# Fitting an antibody to the edge of a cupin barrel

A methionine at the very tip of the chain marks this site on a Cupin 2 conserved barrel domain-containing protein from Pseudomonadota. The binder is an antibody Fv with heavy (HC) and light (LC) chains. All structures and binding effects here are computed estimates, untested by experiment.

Target: MLEVVLPAQVRIPYPATAFAFQHQQIWVRQGTLIFEEGSQAHRLETGDCLQLGPPTDCTFFNPGSDPCVYVVALVRR

Starting binder: VH: QVQLQQSGDDLVKPGASVKLSCKASGYTFTDENIDWIKQRPGQGLEWIGRISIDLDVFYYNEIFKGKATLTVDISSSTAYIQLSSLSSEDSAVYFCARNLKEVGVMDYWGQGTSVTVSS VL: DIQMTQSPASLSASVGETVTITCRTSGDVKKYLAWYQQKQGKSPQLLVYNANNLADGVPSRFSGSGSVTQYTLKISSLQPEDFGNYYCQHYYMQETTFGGGTKVEIK

In silico complex, binder last:
């Protein structure tokens, strides 16, 4: 598991090739995270979780004024 | 001539904190990431975390949550790691390494800083 | 998380022999895999990246191969300076993990 501290208003783009695995989850521990993939945007608040699908170009964005803390975990089936 | 010069070895007491430094030279500091790696005596390598300097994003291995805090001072081209609430399990050599954004590997490593926690 | 298993944990070999070290991953790392050498008392050094690309300045007796969940570092014609520890690493933008290491000793 990996914890990320994302500053206010910072945007991290990732090309699909940056992901080696599919079945990842994002868990927001603090603040708000917007996860954008294709034409969709997922707003995640503290305590929310999102199961990621197949690798695609995506962006992690903190729309807030305070740091966002989120965890990336792999989910095996 | 990429170089990562780490601070000198430290002997510290249990429960204290220590802050280690990693000064970069020979490249544009904000162009690449800095990773931190722990190695206990006779043990393997354990990834602590990464600083994406240009984005000001910090990545932590969950095992080190609450133990390690990464910071950076761009004006001095220096990355830092602070280790808190030290115990014997924290006695190790701590390396910094340049992580290439485009590839994801650690191509240059600092010389390591030995931290010894004693009673 | 992807588990990394190196084998063997240690090996003894003579100068001039060819040795092979294996890194197995619990999931497909799509060739995002590197190999590092660490001599005793020294910092690790990058040998191979993206499974089979030799890093600058690394002797051609080192080669990497593999795909999906099994990767191999081969050292042909072992030299005295090649004794030490070897680590595999998987990586991509947000996560990385090292294997447990393989110690290569002179017999």

Numbering runs sequentially along each chain, and residues without an HC or LC label belong to the target. Each design is made from, and compared with, the best design so far.

## The first strand and the loop around A18

Problem: In the starting design, LC Y92 in CDR-L3 lies against A18, F19, A20 and F21, while LC G27 in CDR-L1 has no steady contact. Is binding enhanced by LC G27->N with LC Y92->N?

Solution: No, predicted binding is greatly diminished, and no reliable pose emerges. Asparagine may be too polar for this hydrophobic loop, though either replacement could be responsible.

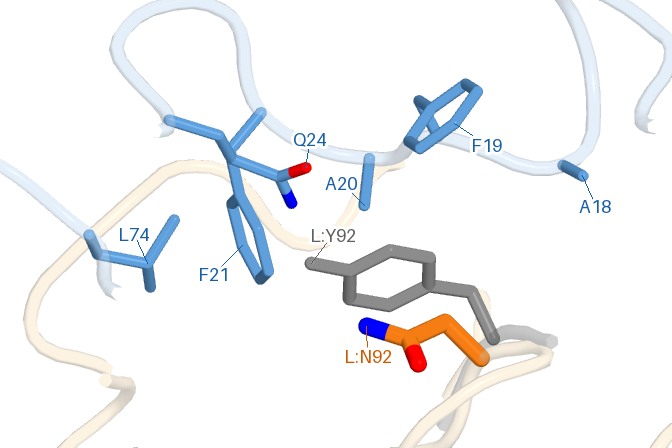
LC Y92->N overlaid on the starting pose near A18 to F21, with the old side chain gray, the new one orange and target residues blue. These views use one predicted model apiece and draw its polar contacts as dashes; the text counts only contacts that most of the models share.

Problem: In CDR-H2, HC L55 grazes P7, V10 and R11, and HC Y59 rests on L2 and V4. Would HC L55->N with HC Y59->K be considered affinity-maturing?

Solution: No, the pair sharply erodes predicted affinity, leaving the binder's placement uncertain. Both replacements put polar groups beside largely nonpolar surface, a plausible cost.

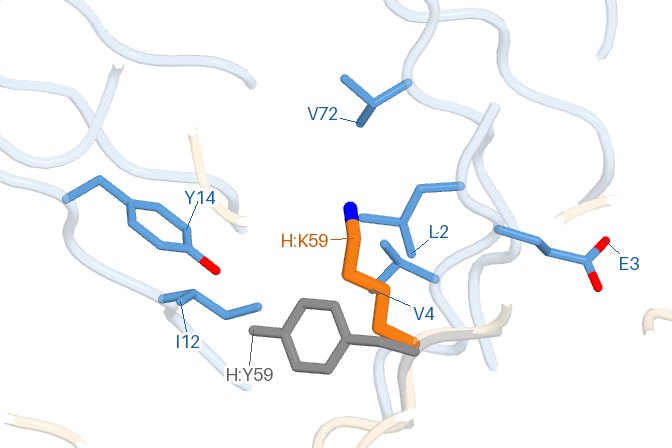
HC Y59->K overlaid on the starting pose near L2, V4 and Y14.

Problem: HC V57 in CDR-H2 touches I12, and LC Y32 in CDR-L1 hydrogen-bonds to the T17 backbone. Would you expect HC V57->T with LC Y32->W to destabilise the complex?

Solution: Yes, it is predicted to be much less stable, with no convincing pose. Threonine brings a hydroxyl to a greasy contact and tryptophan removes one from a polar contact, so either may hurt.

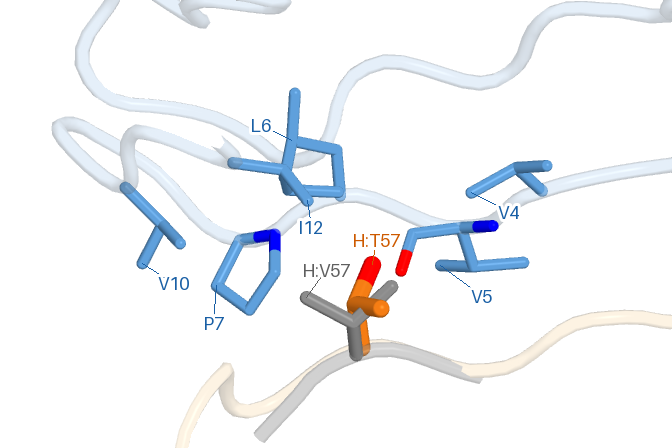
HC V57->T overlaid on the starting pose near P7, V10 and I12.

Problem: HC F58 in CDR-H2 pairs backbone to backbone with V5, and LC Y32 still bonds to T17. How does HC F58->W with LC Y32->K change affinity?

Solution: Predicted affinity falls steeply, and the binder finds no dependable position. Extra bulk might disturb the backbone pairing, or lysine might suit the loop poorly.

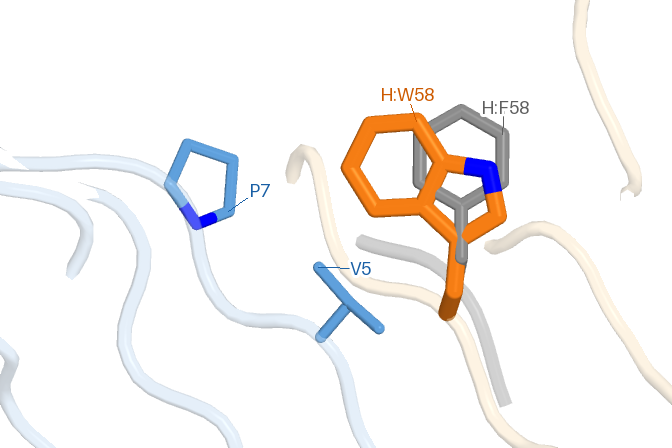
HC F58->W overlaid on the starting pose near V5 and P7.

## CDR-H2 over L2 and V4

Problem: HC Y59 covers L2 and V4. With HC Y59->N alone, does the binder become less sticky?

Solution: Yes, it is predicted to be far less sticky, without a trustworthy pose. This time the loss belongs to one position, where a short amide probably cannot replace the ring's hydrophobic face.

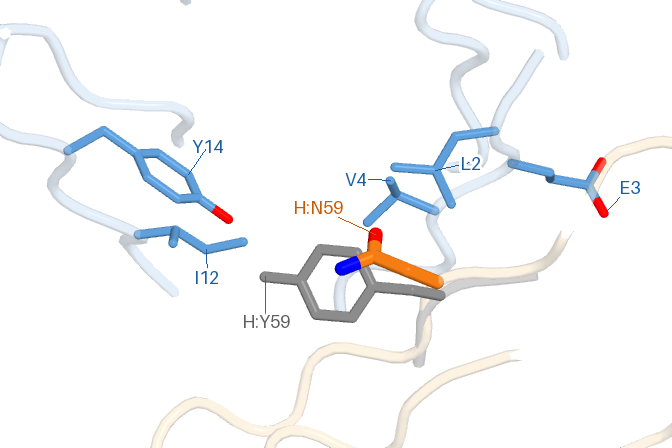
HC Y59->N overlaid on the starting pose near L2, V4 and I12.

Problem: Arginine offers a longer reach over the same L2 and V4 contacts. Is binding enhanced by HC Y59->R?

Solution: No, predicted binding is again greatly diminished and the pose unresolved. Length apparently does not compensate for placing a charge on nonpolar surface. The starting design remains the best design so far.

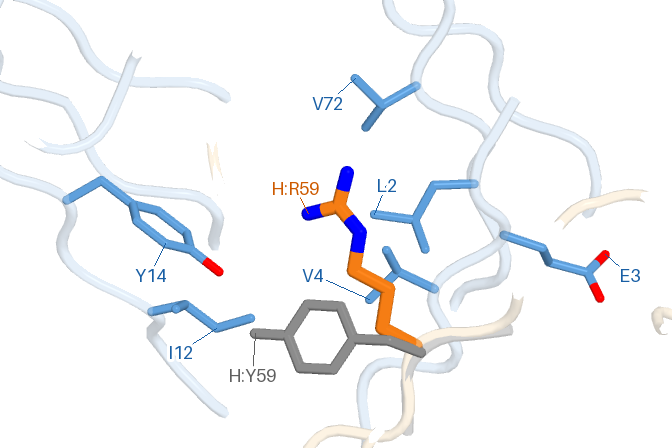
HC Y59->R overlaid on the starting pose near L2, V4 and Y14.

## The light-chain loops and their HC neighbours

Problem: LC Y92 spans A18 to F21. Would LC Y92->L be considered affinity-maturing?

Solution: Yes, predicted affinity rises greatly, and the replacement is carried forward. Leucine touches A18 and A20, while LC M93 gains Q24 and LC Q94 loses F60. A compact hydrophobic side chain probably settles more easily against the small alanines.

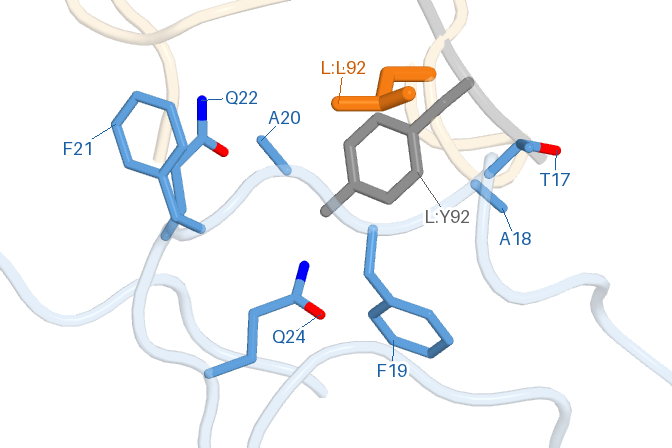
LC Y92->L beside A18, F19, A20 and F21.

Problem: HC F58 packs against V5 and pairs with its backbone, while LC Q94 in CDR-L3 touches and hydrogen-bonds to Y14. Would you expect HC F58->L with LC Q94->P to destabilise the complex?

Solution: No, the modelled complex is stabilised, and both replacements are kept. HC L58 preserves the V5 contacts, LC P94 meets L2 and V72, and HC Y59 now bonds to Y14. HC D56 releases P7, and LC M93 releases F19 and Q24. Proline may help by stiffening the loop against hydrophobic surface, but its share cannot be separated from leucine's.

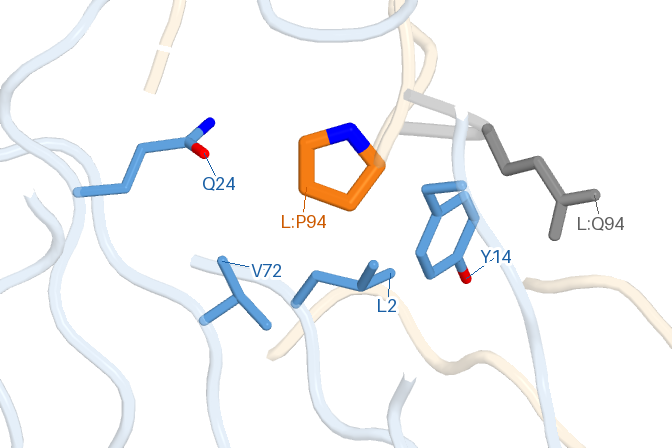
LC Q94->P beside L2, Y14 and V72.

Problem: In the best design so far, LC K30 in CDR-L1 hydrogen-bonds to the F19 backbone, and LC G27 has no steady partner. How does LC G27->A with LC K30->Y change affinity?

Solution: It lowers predicted affinity. Alanine finds no lasting contact, tyrosine trades the F19 bond for packing against A20, and LC M93 loses a backbone bond to A18. The new packing may not repay those bonds.

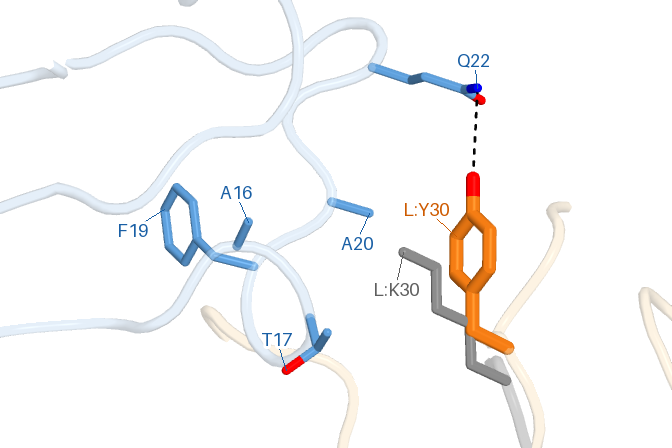
LC K30->Y beside T17, F19 and A20.

Problem: HC L55 now rests on V10, and LC K30 retains its F19 bond. With HC L55->F and LC K30->I, does the binder become less sticky?

Solution: Yes, far less sticky in the prediction. Phenylalanine still meets V10 and isoleucine reaches F21, but the same bonds to F19 and A18 disappear. That suggests lysine helps anchor the loop, although neither design changes it alone.

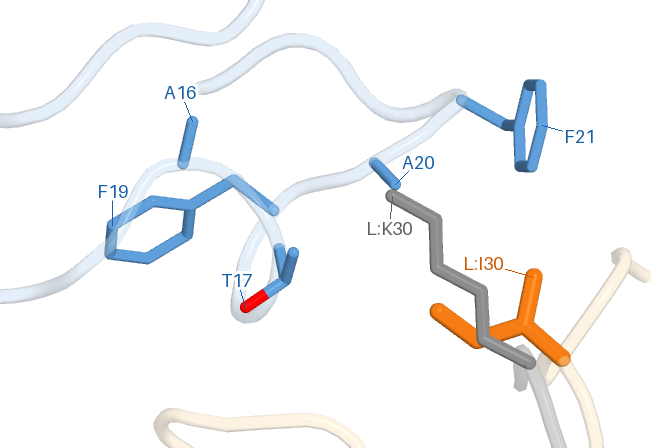
LC K30->I beside F19, A20 and F21.

Problem: LC L92 currently touches A18, F19 and A20. Is binding enhanced by restoring tyrosine with LC L92->Y?

Solution: No, predicted binding is diminished. Tyrosine packs against A20 and bonds to its backbone, and LC M93 gains F19, but the ring misses A18 and F19. Close fit seems to matter more here than an added hydrogen bond.

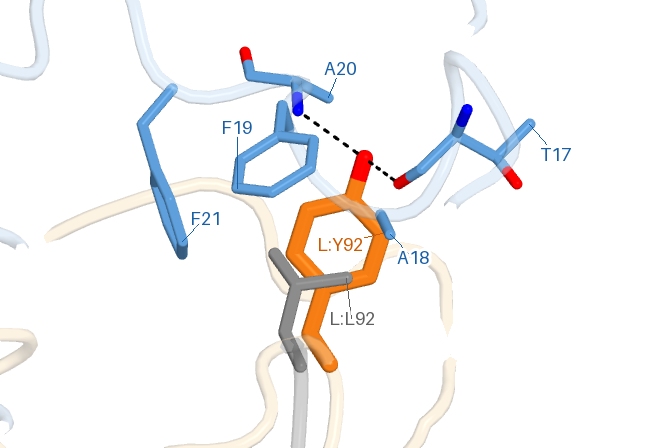
LC L92->Y beside A18, F19 and A20.

Problem: LC P94 touches L2 and V72, while LC G27 remains without a steady contact. Would LC G27->Y with LC P94->V be considered affinity-maturing?

Solution: No, predicted affinity stays about flat, and neither is kept. Tyrosine reaches H23 and L74, valine meets L2 and Y14, and LC E95 gains M1. Meanwhile LC L92 loses A20, and LC M93 loses Y14 and its A18 bond. Gains and losses may cancel.

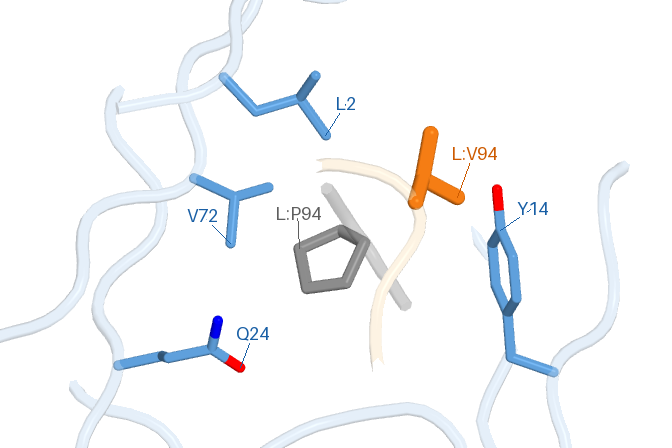
LC P94->V beside L2, Y14 and V72.

Problem: HC D56 in CDR-H2 only brushes V5 and P7, and LC E95 in CDR-L3 hardly reaches M1 and L2. Would you expect HC D56->G with LC E95->F to destabilise the complex?

Solution: No, it is predicted to be more stable, and both replacements are carried forward. Glycine stays peripheral, while phenylalanine nestles among L2, A20, V72, A73 and L74. HC V57 gains P7, LC Y32 gains A18 and LC D1 pairs with the L74 backbone, although HC Y59 loses its Y14 bond. Filling a hydrophobic patch is a likely explanation, but glycine may contribute too.

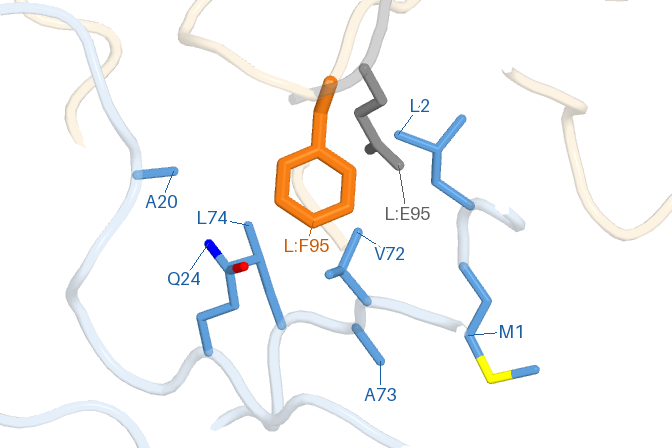
LC E95->F among L2, A20, V72, A73 and L74.

## CDR-H2 along the first strand

Problem: In this updated interface, HC Y59 still covers L2 and V4. How does HC Y59->R change affinity here?

Solution: It lowers predicted affinity sharply. Arginine hydrogen-bonds to Y14 but gives up the ring's packing. HC V57 also loses P7, and HC K65 loses its contact and salt bridge with E3. The polar bond appears a poor substitute for hydrophobic cover.

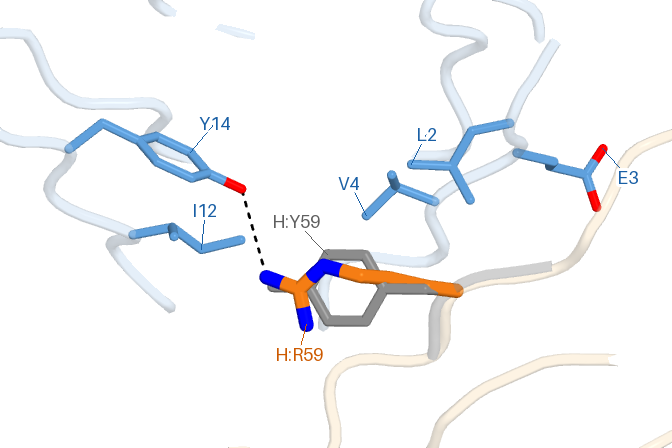
HC Y59->R beside L2, V4 and Y14.

Problem: HC L58 holds V5 through packing and backbone pairing, next to HC Y59 on L2 and V4. With HC L58->N and HC Y59->Q, does the binder become less sticky?

Solution: Yes, it is predicted to be much less sticky. Asparagine retains the V5 contacts, whereas glutamine keeps V4 but loses L2. Uncovering L2 is a plausible cause, though both replacements add polarity.

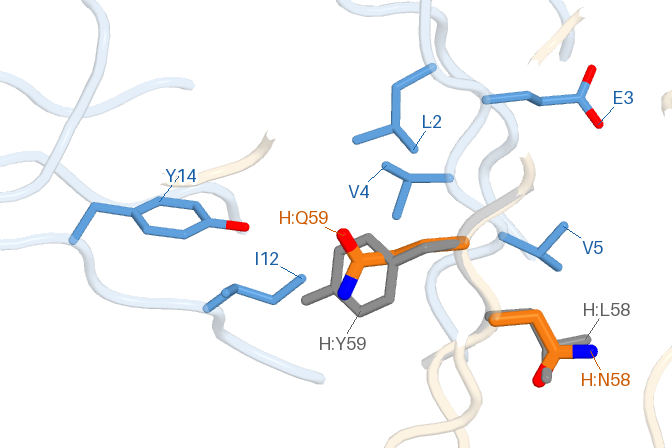
HC L58->N and HC Y59->Q beside L2, V4 and V5.

## What the target wants

The best design overall carries HC D56->G, HC F58->L, LC Y92->L, LC Q94->P and LC E95->F. It has a confidently modelled interface and is predicted to bind far better than the start.

Final binder: VH: QVQLQQSGDDLVKPGASVKLSCKASGYTFTDENIDWIKQRPGQGLEWIGRISIDLGVLYYNEIFKGKATLTVDISSSTAYIQLSSLSSEDSAVYFCARNLKEVGVMDYWGQGTSVTVSS VL: DIQMTQSPASLSASVGETVTITCRTSGDVKKYLAWYQQKQGKSPQLLVYNANNLADGVPSRFSGSGSVTQYTLKISSLQPEDFGNYYCQHYLMPFTTFGGGTKVEIK

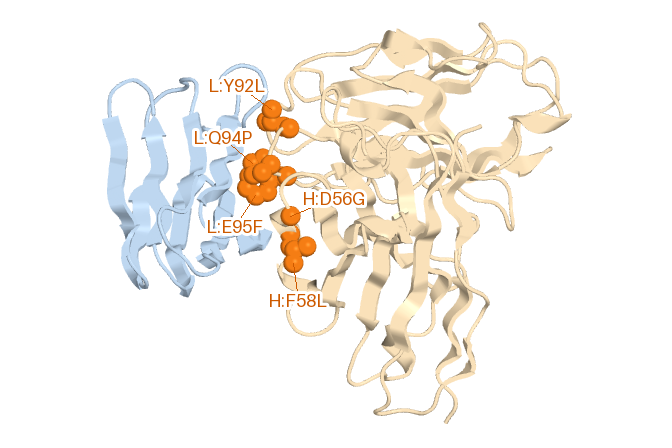
The final complex, with the target pale blue, the binder pale orange and side chains that differ from the start as orange spheres.

The predictions favor hydrophobic cover around L2, supported by backbone pairing along the first strand. Keep the aromatic ring of HC Y59 over L2 and V4, and use compact leucine at LC 92 against A18 to A20. These are the clearest preferences, since single replacements test them.

Paired replacements support an aromatic side chain at LC 95 facing V72 to L74, a small nonpolar one at LC 94, leucine at HC 58 and glycine at HC 56. The favored interface also retains the backbone bonds from HC 58 to V5, HC Y60 to E3 and LC M93 to A18, plus salt bridges from HC E62 to R29 and HC K65 to E3.

Avoid amides or positive charges at HC 59 and tyrosine at LC 92, and be wary of replacing LC K30 with a hydrophobic residue. In these models, a new hydrogen bond does not make up for lost packing at HC 59 or LC 92.